The target is the bacterial anti-adapter protein IraM.

Target sequence: MARLKGILMTASKTWVSLGTIASPATGTLFSKILTQHNHKYILWYNGEQLFKPGDRIKVIYNRLFINDEPCDINILQIDKYSHTLWRVMNKMSSCPGHRDPESKTCDAPVKCIFKECPFGKMRVRAN

Starting minibinder sequence: DSEDEALFEELLQEYKGGSKLAFFIMEEMLDNSDMSEEKKKEYREIIEKLKKDYEKNGMSEEDFKKFNQ

Predicted starting complex, target first:
């Protein structure tokens, strides 16, 4: 946590999201990000703001902006990117939202604790 | 099954230092797999050892510098 806070207190950073998956059991999100130095990380965060592919994330003095609009998310961890890990997460995640972006409904047989679906879907199954 | 097991083994070999994210995914993967309970127990023990190592070694100083640039 101290290292993470030190990261957020630097002058500024710009990241680009390359995609995001959700954890319905924890109500948290994971985004693959590309830094301004072309390094990849996995951002673990909570909040109901989905980072879409191509979204620009700017960090200025502990404030976050998505495409120049303020956002209210809480960064839990930033981890080194692993292609294998990301492939596993995309395939095996219990939330199907990232795999079916066009659907307006969600009938996944999982307990989901998000108050509002980060993918904007309407739940058609009781939790 | 064999594809999921192969992916799990690849992850274990690639990811020496571990992270909370990796452990969360590994445990979720085991819970949803059709591996035998004996095999699942074996992998859970490996994951617990990796968690202990991670608590001491987190993100490396070099990775932290690259991220913070």
């Amino acid at each position: 946590m101290a290292r993470l806070k030190g990261i957020l207190m630097t002058a500024s950073k710009t990241w680009v999201s390359l995609g995001t998956i959700a954890s319905p059991a924890t109500g948290t999100l994971f985004s693959k990000i590309l830094t301004q130095h072309n390094h990849k990380y996995i951002l673990w965060y909570n909040g109901e703001q989905l980072f879409k592919p191509g979204d620009r994330i700017k960090v200025i003095y502990n404030r976050l902006f998505i495409n120049d609009e303020p956002c209210d998310i809480n960064i839990l961890q930033i981890d080194k990117y692993s292609h294998t890990l990301w492939r596993v997460m995309n395939k095996m995640s219990s939330c199907p939202g990232h795999r079916d972006p066009e659907s307006k409904t969600c009938d996944a047989p999982v307990k989901c604790i998000f108050k509002e679906c980060p993918f904007g879907k309407m739940r058609v199954r009781a939790n | 099954d064999s594809e999921d097991e192969a992916l799990f083994e690849e992850l274990l070999q690639e990811y020496k230092g571990g992270s909370k994210l990796a452990f969360f995914i590994m445990e979720e993967m085991l819970d949803n797999s059709d591996m035998s309970e004996e095999k699942k127990k074996e992998y859970r023990e490996i994951i617990e050892k990796l968690k202990k190592d991670y608590e001491k070694n987190g993100m490396s100083e070099e990775d932290f510098k690259k991220f913070n640039q």

All structures and binding effects described here were computed, and none was measured.

The first step made the binder mutations L21M/M29Y/N32Y/F67V, three in helix 2 and one in helix 4. The starting design had no reliable placement on IraM, so the old residues had no identifiable partners. Predicted binding stayed about the same. The variant could not be placed either, and the starting sequence remained the working design.

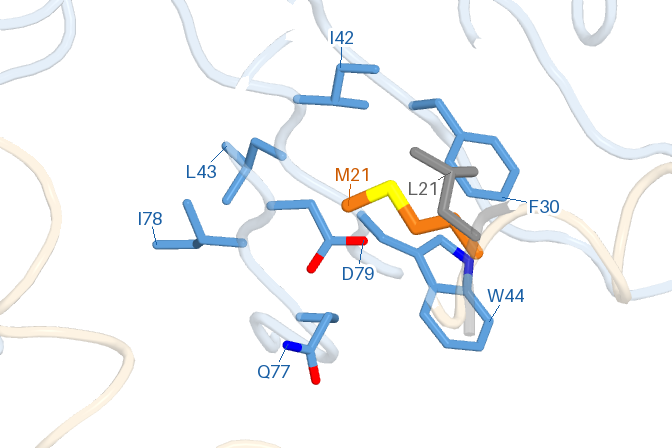
L21M with target F30, I42, W44 and D79 among the residues drawn; close-ups show the old side chain in gray, the new one in orange and the target's residues in blue. Here and below, any dashes link polar atoms that lie close in one sampled model; only those that persist from model to model count as bonds in the text.

Next came E10Q/I25V, removing a charge from helix 1 and shortening a side chain in helix 2, again at positions with no assignable contacts. The prediction hardly moved. With the binder's location still uncertain, there was no structural explanation to offer, and neither mutation was kept.

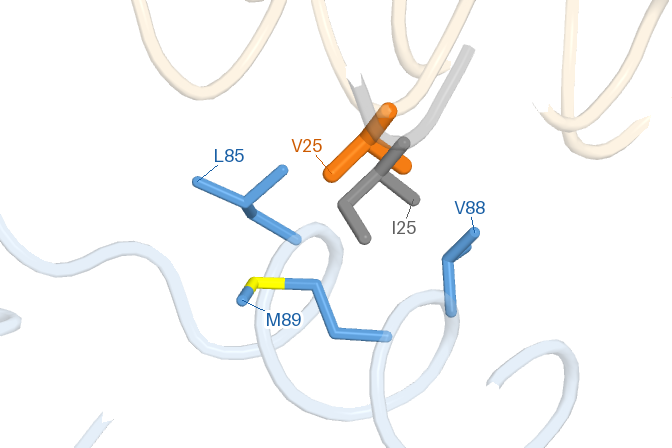
I25V with target L85, V88 and M89.

S60N/E61A altered a loop serine and the neighboring glutamate of helix 4, whose partners were likewise unknown. There was neither a predicted gain nor a loss. The complex remained ill defined, and the working design stood.

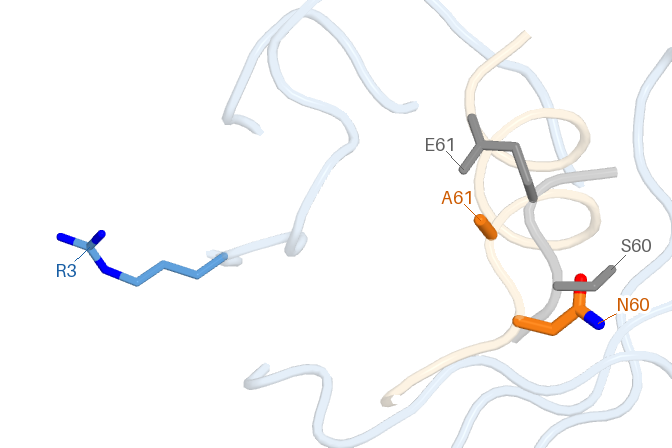
S60N/E61A with target R3.

The fourth step combined K20M/E28Q in helix 2 with S33F/Q69D in loops, all still without defined contacts. The modelled interface improved greatly, and the binder now took up a definite position. M20 grazed target D79, Q28 grazed target M92, and F33 found no consistent partner. D69 rested against target H37 and made a backbone hydrogen bond to it. These modest contacts hardly explained so large a change, and this step alone could not divide the credit. All four mutations entered the working design.

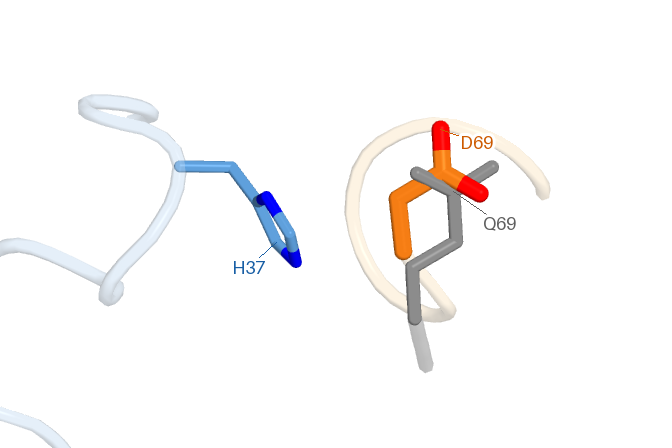
Q69D with target H37.

M20K then restored the original lysine in place of the methionine that brushed target D79. The variant was predicted to bind far worse and lost its defined placement. Methionine here was therefore important to the previous gain, although it may not have been sufficient. A lysine might have been expected to pair with D79, but perhaps this edge of the interface suits an uncharged side chain that is easier to shield from water. M20 stayed.

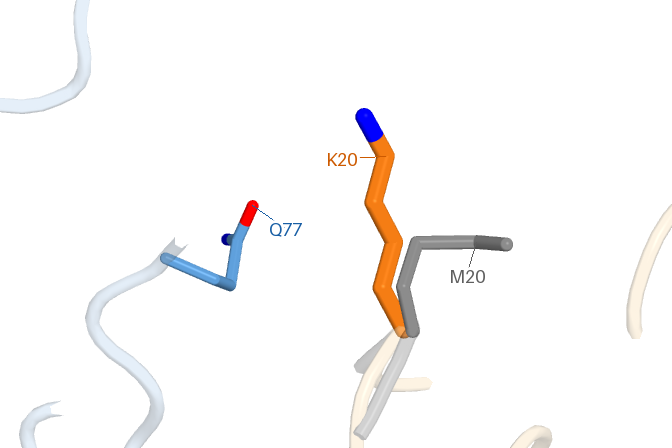
M20K with target Q77.

The following step was L11I/L21K/D63E/D69N. Binder L11 had lain against target T84 and L85, and L21 among target F30, I42, W44, D79 and M89. D63 had lightly contacted target Y41 and K80, while D69 had met H37. A large predicted loss followed, leaving no trustworthy arrangement to inspect. Burying a lysine in the mostly hydrophobic pocket around position 21 was a plausible cause, though the other mutations could have contributed. The set was discarded.

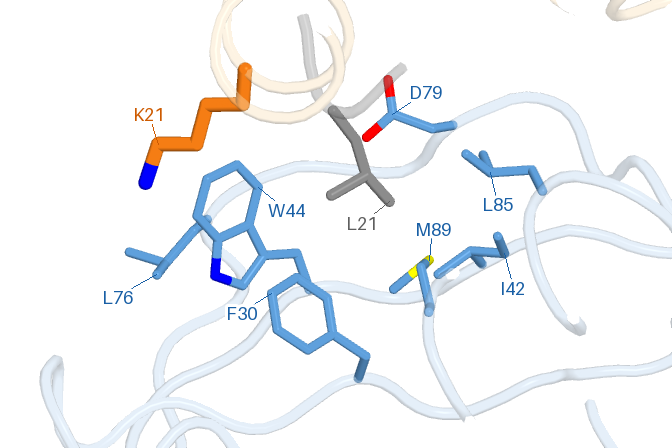
L21K, laid onto the earlier design's pose, with target F30, I42, W44, L76, D79, L85 and M89.

L21I changed only the leucine nestled among target F30, I42, W44, D79 and M89. This design was predicted to bind more tightly. I21 kept those neighbors, reached target Q77 and formed a backbone hydrogen bond to D79. Binder M20 also gained contact with Q77 and a backbone hydrogen bond to D79, and binder F24 reached target T26. Isoleucine is as large as leucine but branches nearer the backbone, and that shape probably seated the start of helix 2 more snugly against the target's strand. I21 was carried forward.

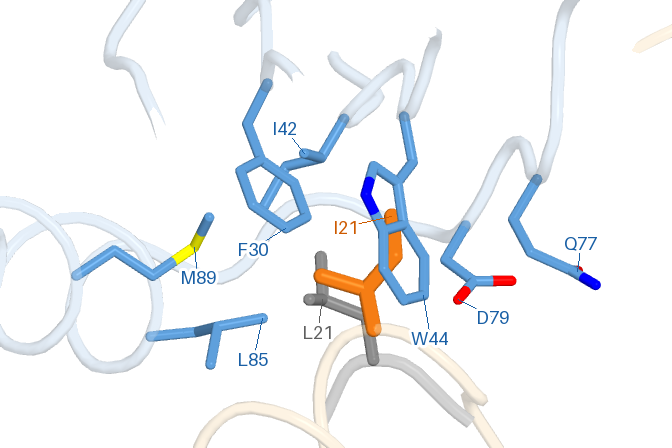
L21I with target F30, I42, W44, Q77, D79, L85 and M89.

In helix 4, D63Q neutralized an aspartate that now only skimmed target Y41. Predicted binding was essentially unchanged. Q63 lightly touched target Y41 and K80, and binder M59 came against target R3. Position 63 seemed too peripheral for its charge to matter much, and the working design kept D63.

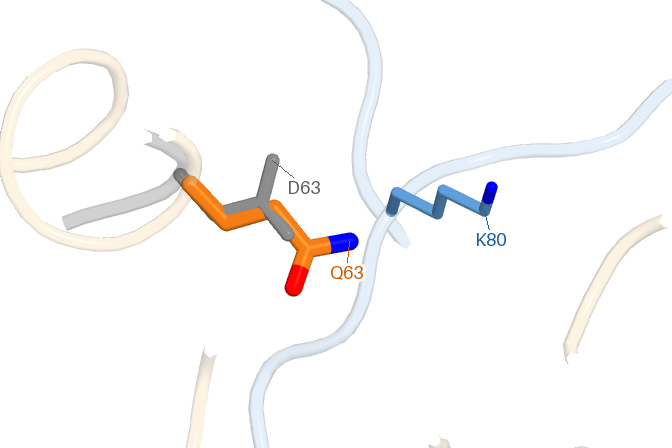
D63Q with target K80.

A22L enlarged a helix 2 alanine that sat against target L85. The modelled interface deteriorated sharply. Despite its extra bulk, L22 made only glancing contact with L85. The likely explanation was a lack of room: alanine lets the helix approach closely, whereas a bigger side chain must turn away or shift its neighbors. A22 was retained.

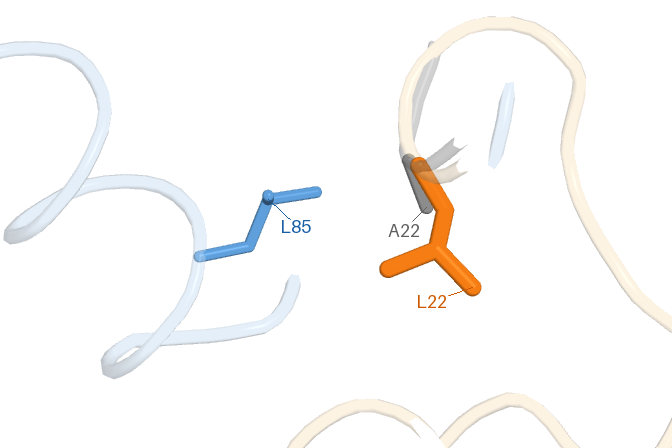
A22L with target L85.

Y15D replaced a helix 1 tyrosine that lay across target K80, S82 and L85 and hydrogen-bonded to the backbone of K80 and S82. The result was a predicted loss. D15 had no lasting contact, and binder E14 lost its backbone hydrogen bond to K80. Elsewhere, binder D4 gained a salt bridge to target K91, and binder L11 and I21 reached target V88 and L85, respectively, without making up the difference. Aspartate presumably lacked both the ring's broad surface and the reach of its hydroxyl. Y15 remained.

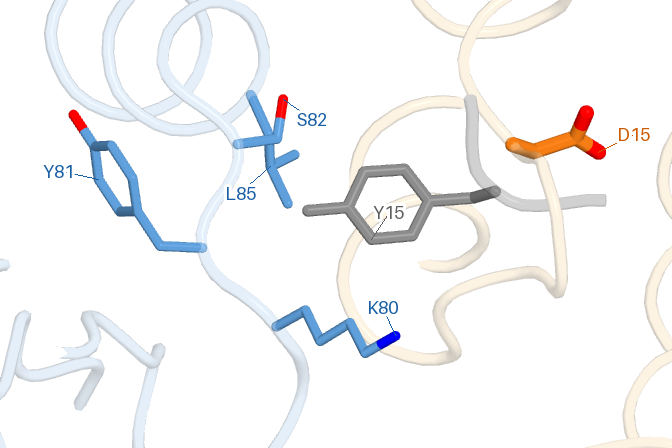
Y15D with target K80, Y81, S82 and L85.

The next pair was E10Q/F24N. Binder E10 had leaned on target T84 and hydrogen-bonded to it, while F24 had covered target T26, F30 and W44. The variant was predicted to bind about as well as the working design. Q10 preserved the hydrogen bond, as an amide can, but N24 merely brushed W44. The contacts did not explain why losing the ring cost so little; perhaps it mattered less than its neighbors suggested. Neither mutation was adopted.

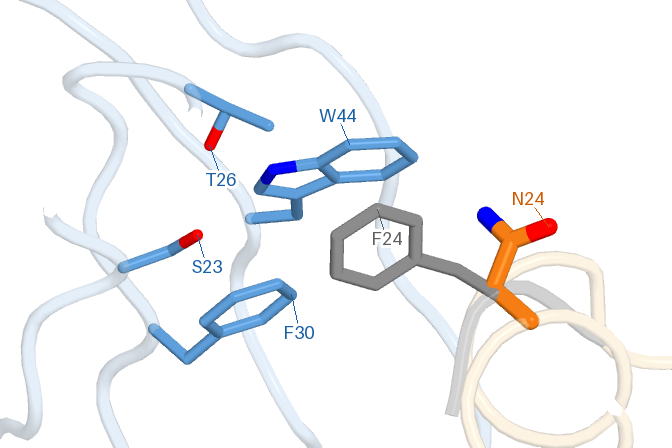
F24N with target S23, T26, F30 and W44.

L7D/D63Q changed a helix 1 leucine in loose contact with target T84, R87 and V88, along with the aspartate that skimmed target Y41. This brought a predicted gain. D7 settled against T84 and V88 and formed a salt bridge with R87, while Q63 had no steady partner. Binder D4 also paired with target K91, and binder N68 hydrogen-bonded to target T10. Because D63Q alone had made little difference, L7D was the likely source, placing a negative charge beside the basic residues of the target helix. Both mutations joined the working design.

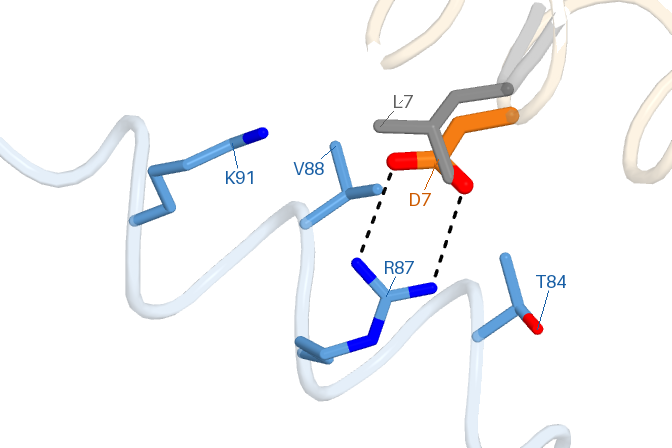
L7D with target T84, R87, V88 and K91.

Y15Q/N68V altered the tyrosine spanning target K80, S82 and L85, and a helix 4 asparagine that contacted and hydrogen-bonded to target T10, with a backbone hydrogen bond to target K13. The variant was predicted to bind much more weakly and could no longer be positioned reliably. Glutamine lacks tyrosine's ring, and valine's side chain cannot form hydrogen bonds, so either substitution or both could have been responsible. Both were dropped.

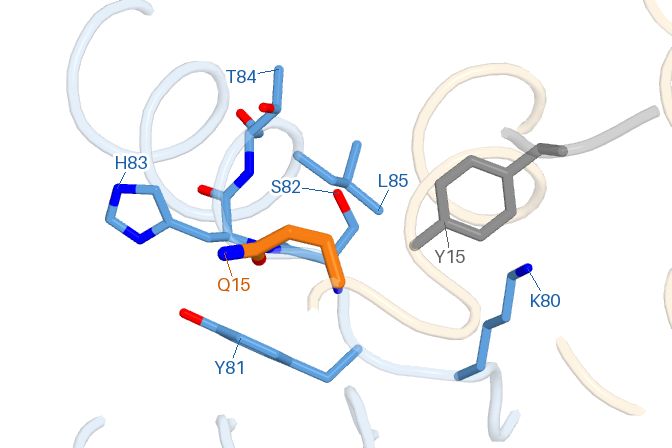
Y15Q, laid onto the earlier design's pose, with target K80, Y81, S82, H83, T84 and L85.

Another step introduced E14W/S19G/A22E/F24A. Binder E14 had hydrogen-bonded to target S82 and made a backbone hydrogen bond to K80, and loop residue S19 had touched and hydrogen-bonded to target D79. A22 had met target L85, and F24 had met T26, F30 and W44. The predicted loss was large, and no dependable complex emerged. The set removed hydrogen-bonding side chains and put a larger, charged residue at position 22, where leucine had already fared poorly. No single culprit could be identified, and the working design was unchanged.

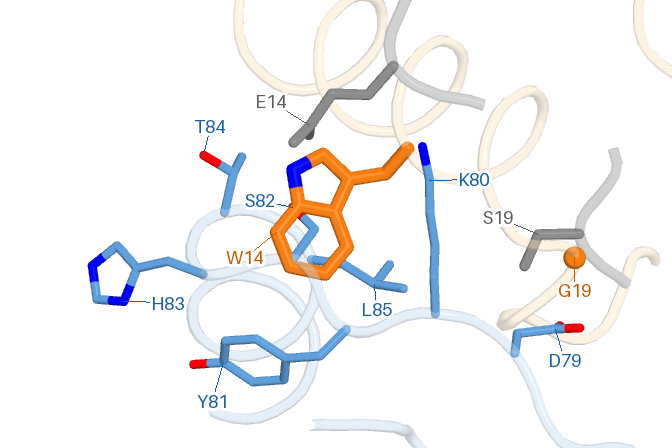
E14W/S19G, laid onto the earlier design's pose, with target residues D79 through L85.

Y15E/I21V/Y54K/K66E again changed the tyrosine over target K80, S82 and L85 and the isoleucine in the F30, I42 and W44 pocket. Binder Y54 had only grazed target Q77 and D79, and K66 had grazed target H39 and Y41. The modelled interface deteriorated. E15 just reached S82, V21 stayed in the pocket but traded target Q77 for L85, and K54 had no regular partner. E66 hydrogen-bonded to target T35, H37 and H39 and lay against these and Y41. However, binder D7 lost contact with target T84, and the hydrogen bonds from binder E14 to K80 and N68 to T10 disappeared. Given the Y15D result, losing the tyrosine probably contributed, and any benefit of E66 remained unproven. None was kept.

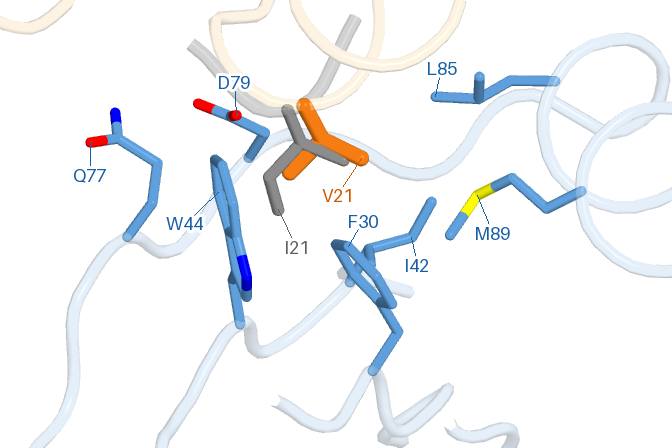
I21V with target F30, I42, W44, Q77, D79, L85 and M89.

M29F/N68Y put aromatic rings in place of the helix 2 methionine lying on target V88 and M92 and the asparagine bonded to target T10 and K13. This design was predicted to bind far worse. F29 contacted target M92 and S93, while Y68 lay against target I78 without the asparagine's hydrogen bonds. Binder L11, I25 and N32 gained contacts with target V88, F30 and M92, respectively, but D7 left T84, E14 lost its bond to K80, and Y15 lost its bond to S82. The bulkier residues may have shifted the binder, though their effects could not be separated. Neither was retained.

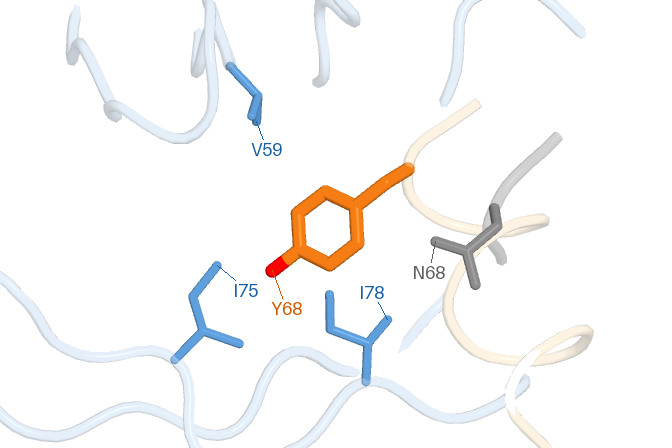
N68Y, with the old binder laid onto the new pose, and target V59, I75 and I78.

The best design overall came from the twelfth step and carried L7D/K20M/L21I/E28Q/S33F/D63Q/Q69D. It was predicted to bind far better than the starting design, with a confidently modelled interface.

Final sequence: DSEDEADFEELLQEYKGGSMIAFFIMEQMLDNFDMSEEKKKEYREIIEKLKKDYEKNGMSEEQFKKFND

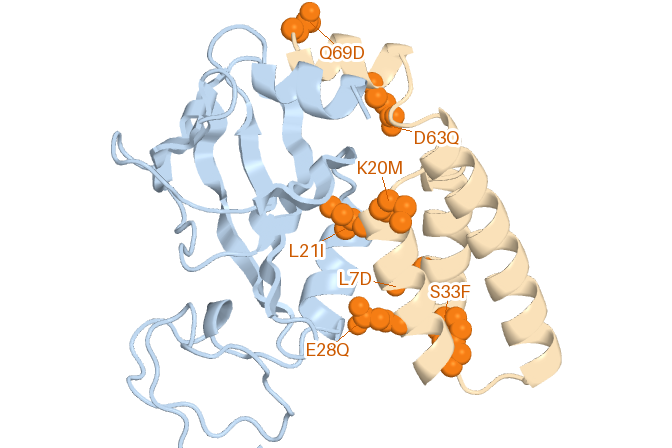
The whole final complex, with the target in pale blue, the binder in pale orange and side chains that differ from the start as orange spheres.

The predictions favored a hydrophobic center on binder helix 2: isoleucine at 21 in the target's F30, I42, W44 and M89 pocket, methionine at 20 beside target Q77, and a small alanine at 22 against target L85. Binder I25 and M29 extended this surface over target L85, V88, M89 and M92. On helix 1, they favored tyrosine at 15 to span target K80, S82 and L85, and acidic residues at 7 and 4 facing target R87 and K91. Binder E14 and S19 added hydrogen bonds to target S82 and D79.

In helix 4, binder F64 and F67 covered target I7 and nearby residues, E61 paired with target R3, and N68 hydrogen-bonded to target T10, although none was tested alone. Positions 10, 24 and 63 tolerated the neutral polar replacements tried. The predictions argued against lysine at 20, extra bulk at 22 and replacing the tyrosine at 15. Less directly, since these changes came with others, they also discouraged a charge at 21 and giving up the asparagine at 68.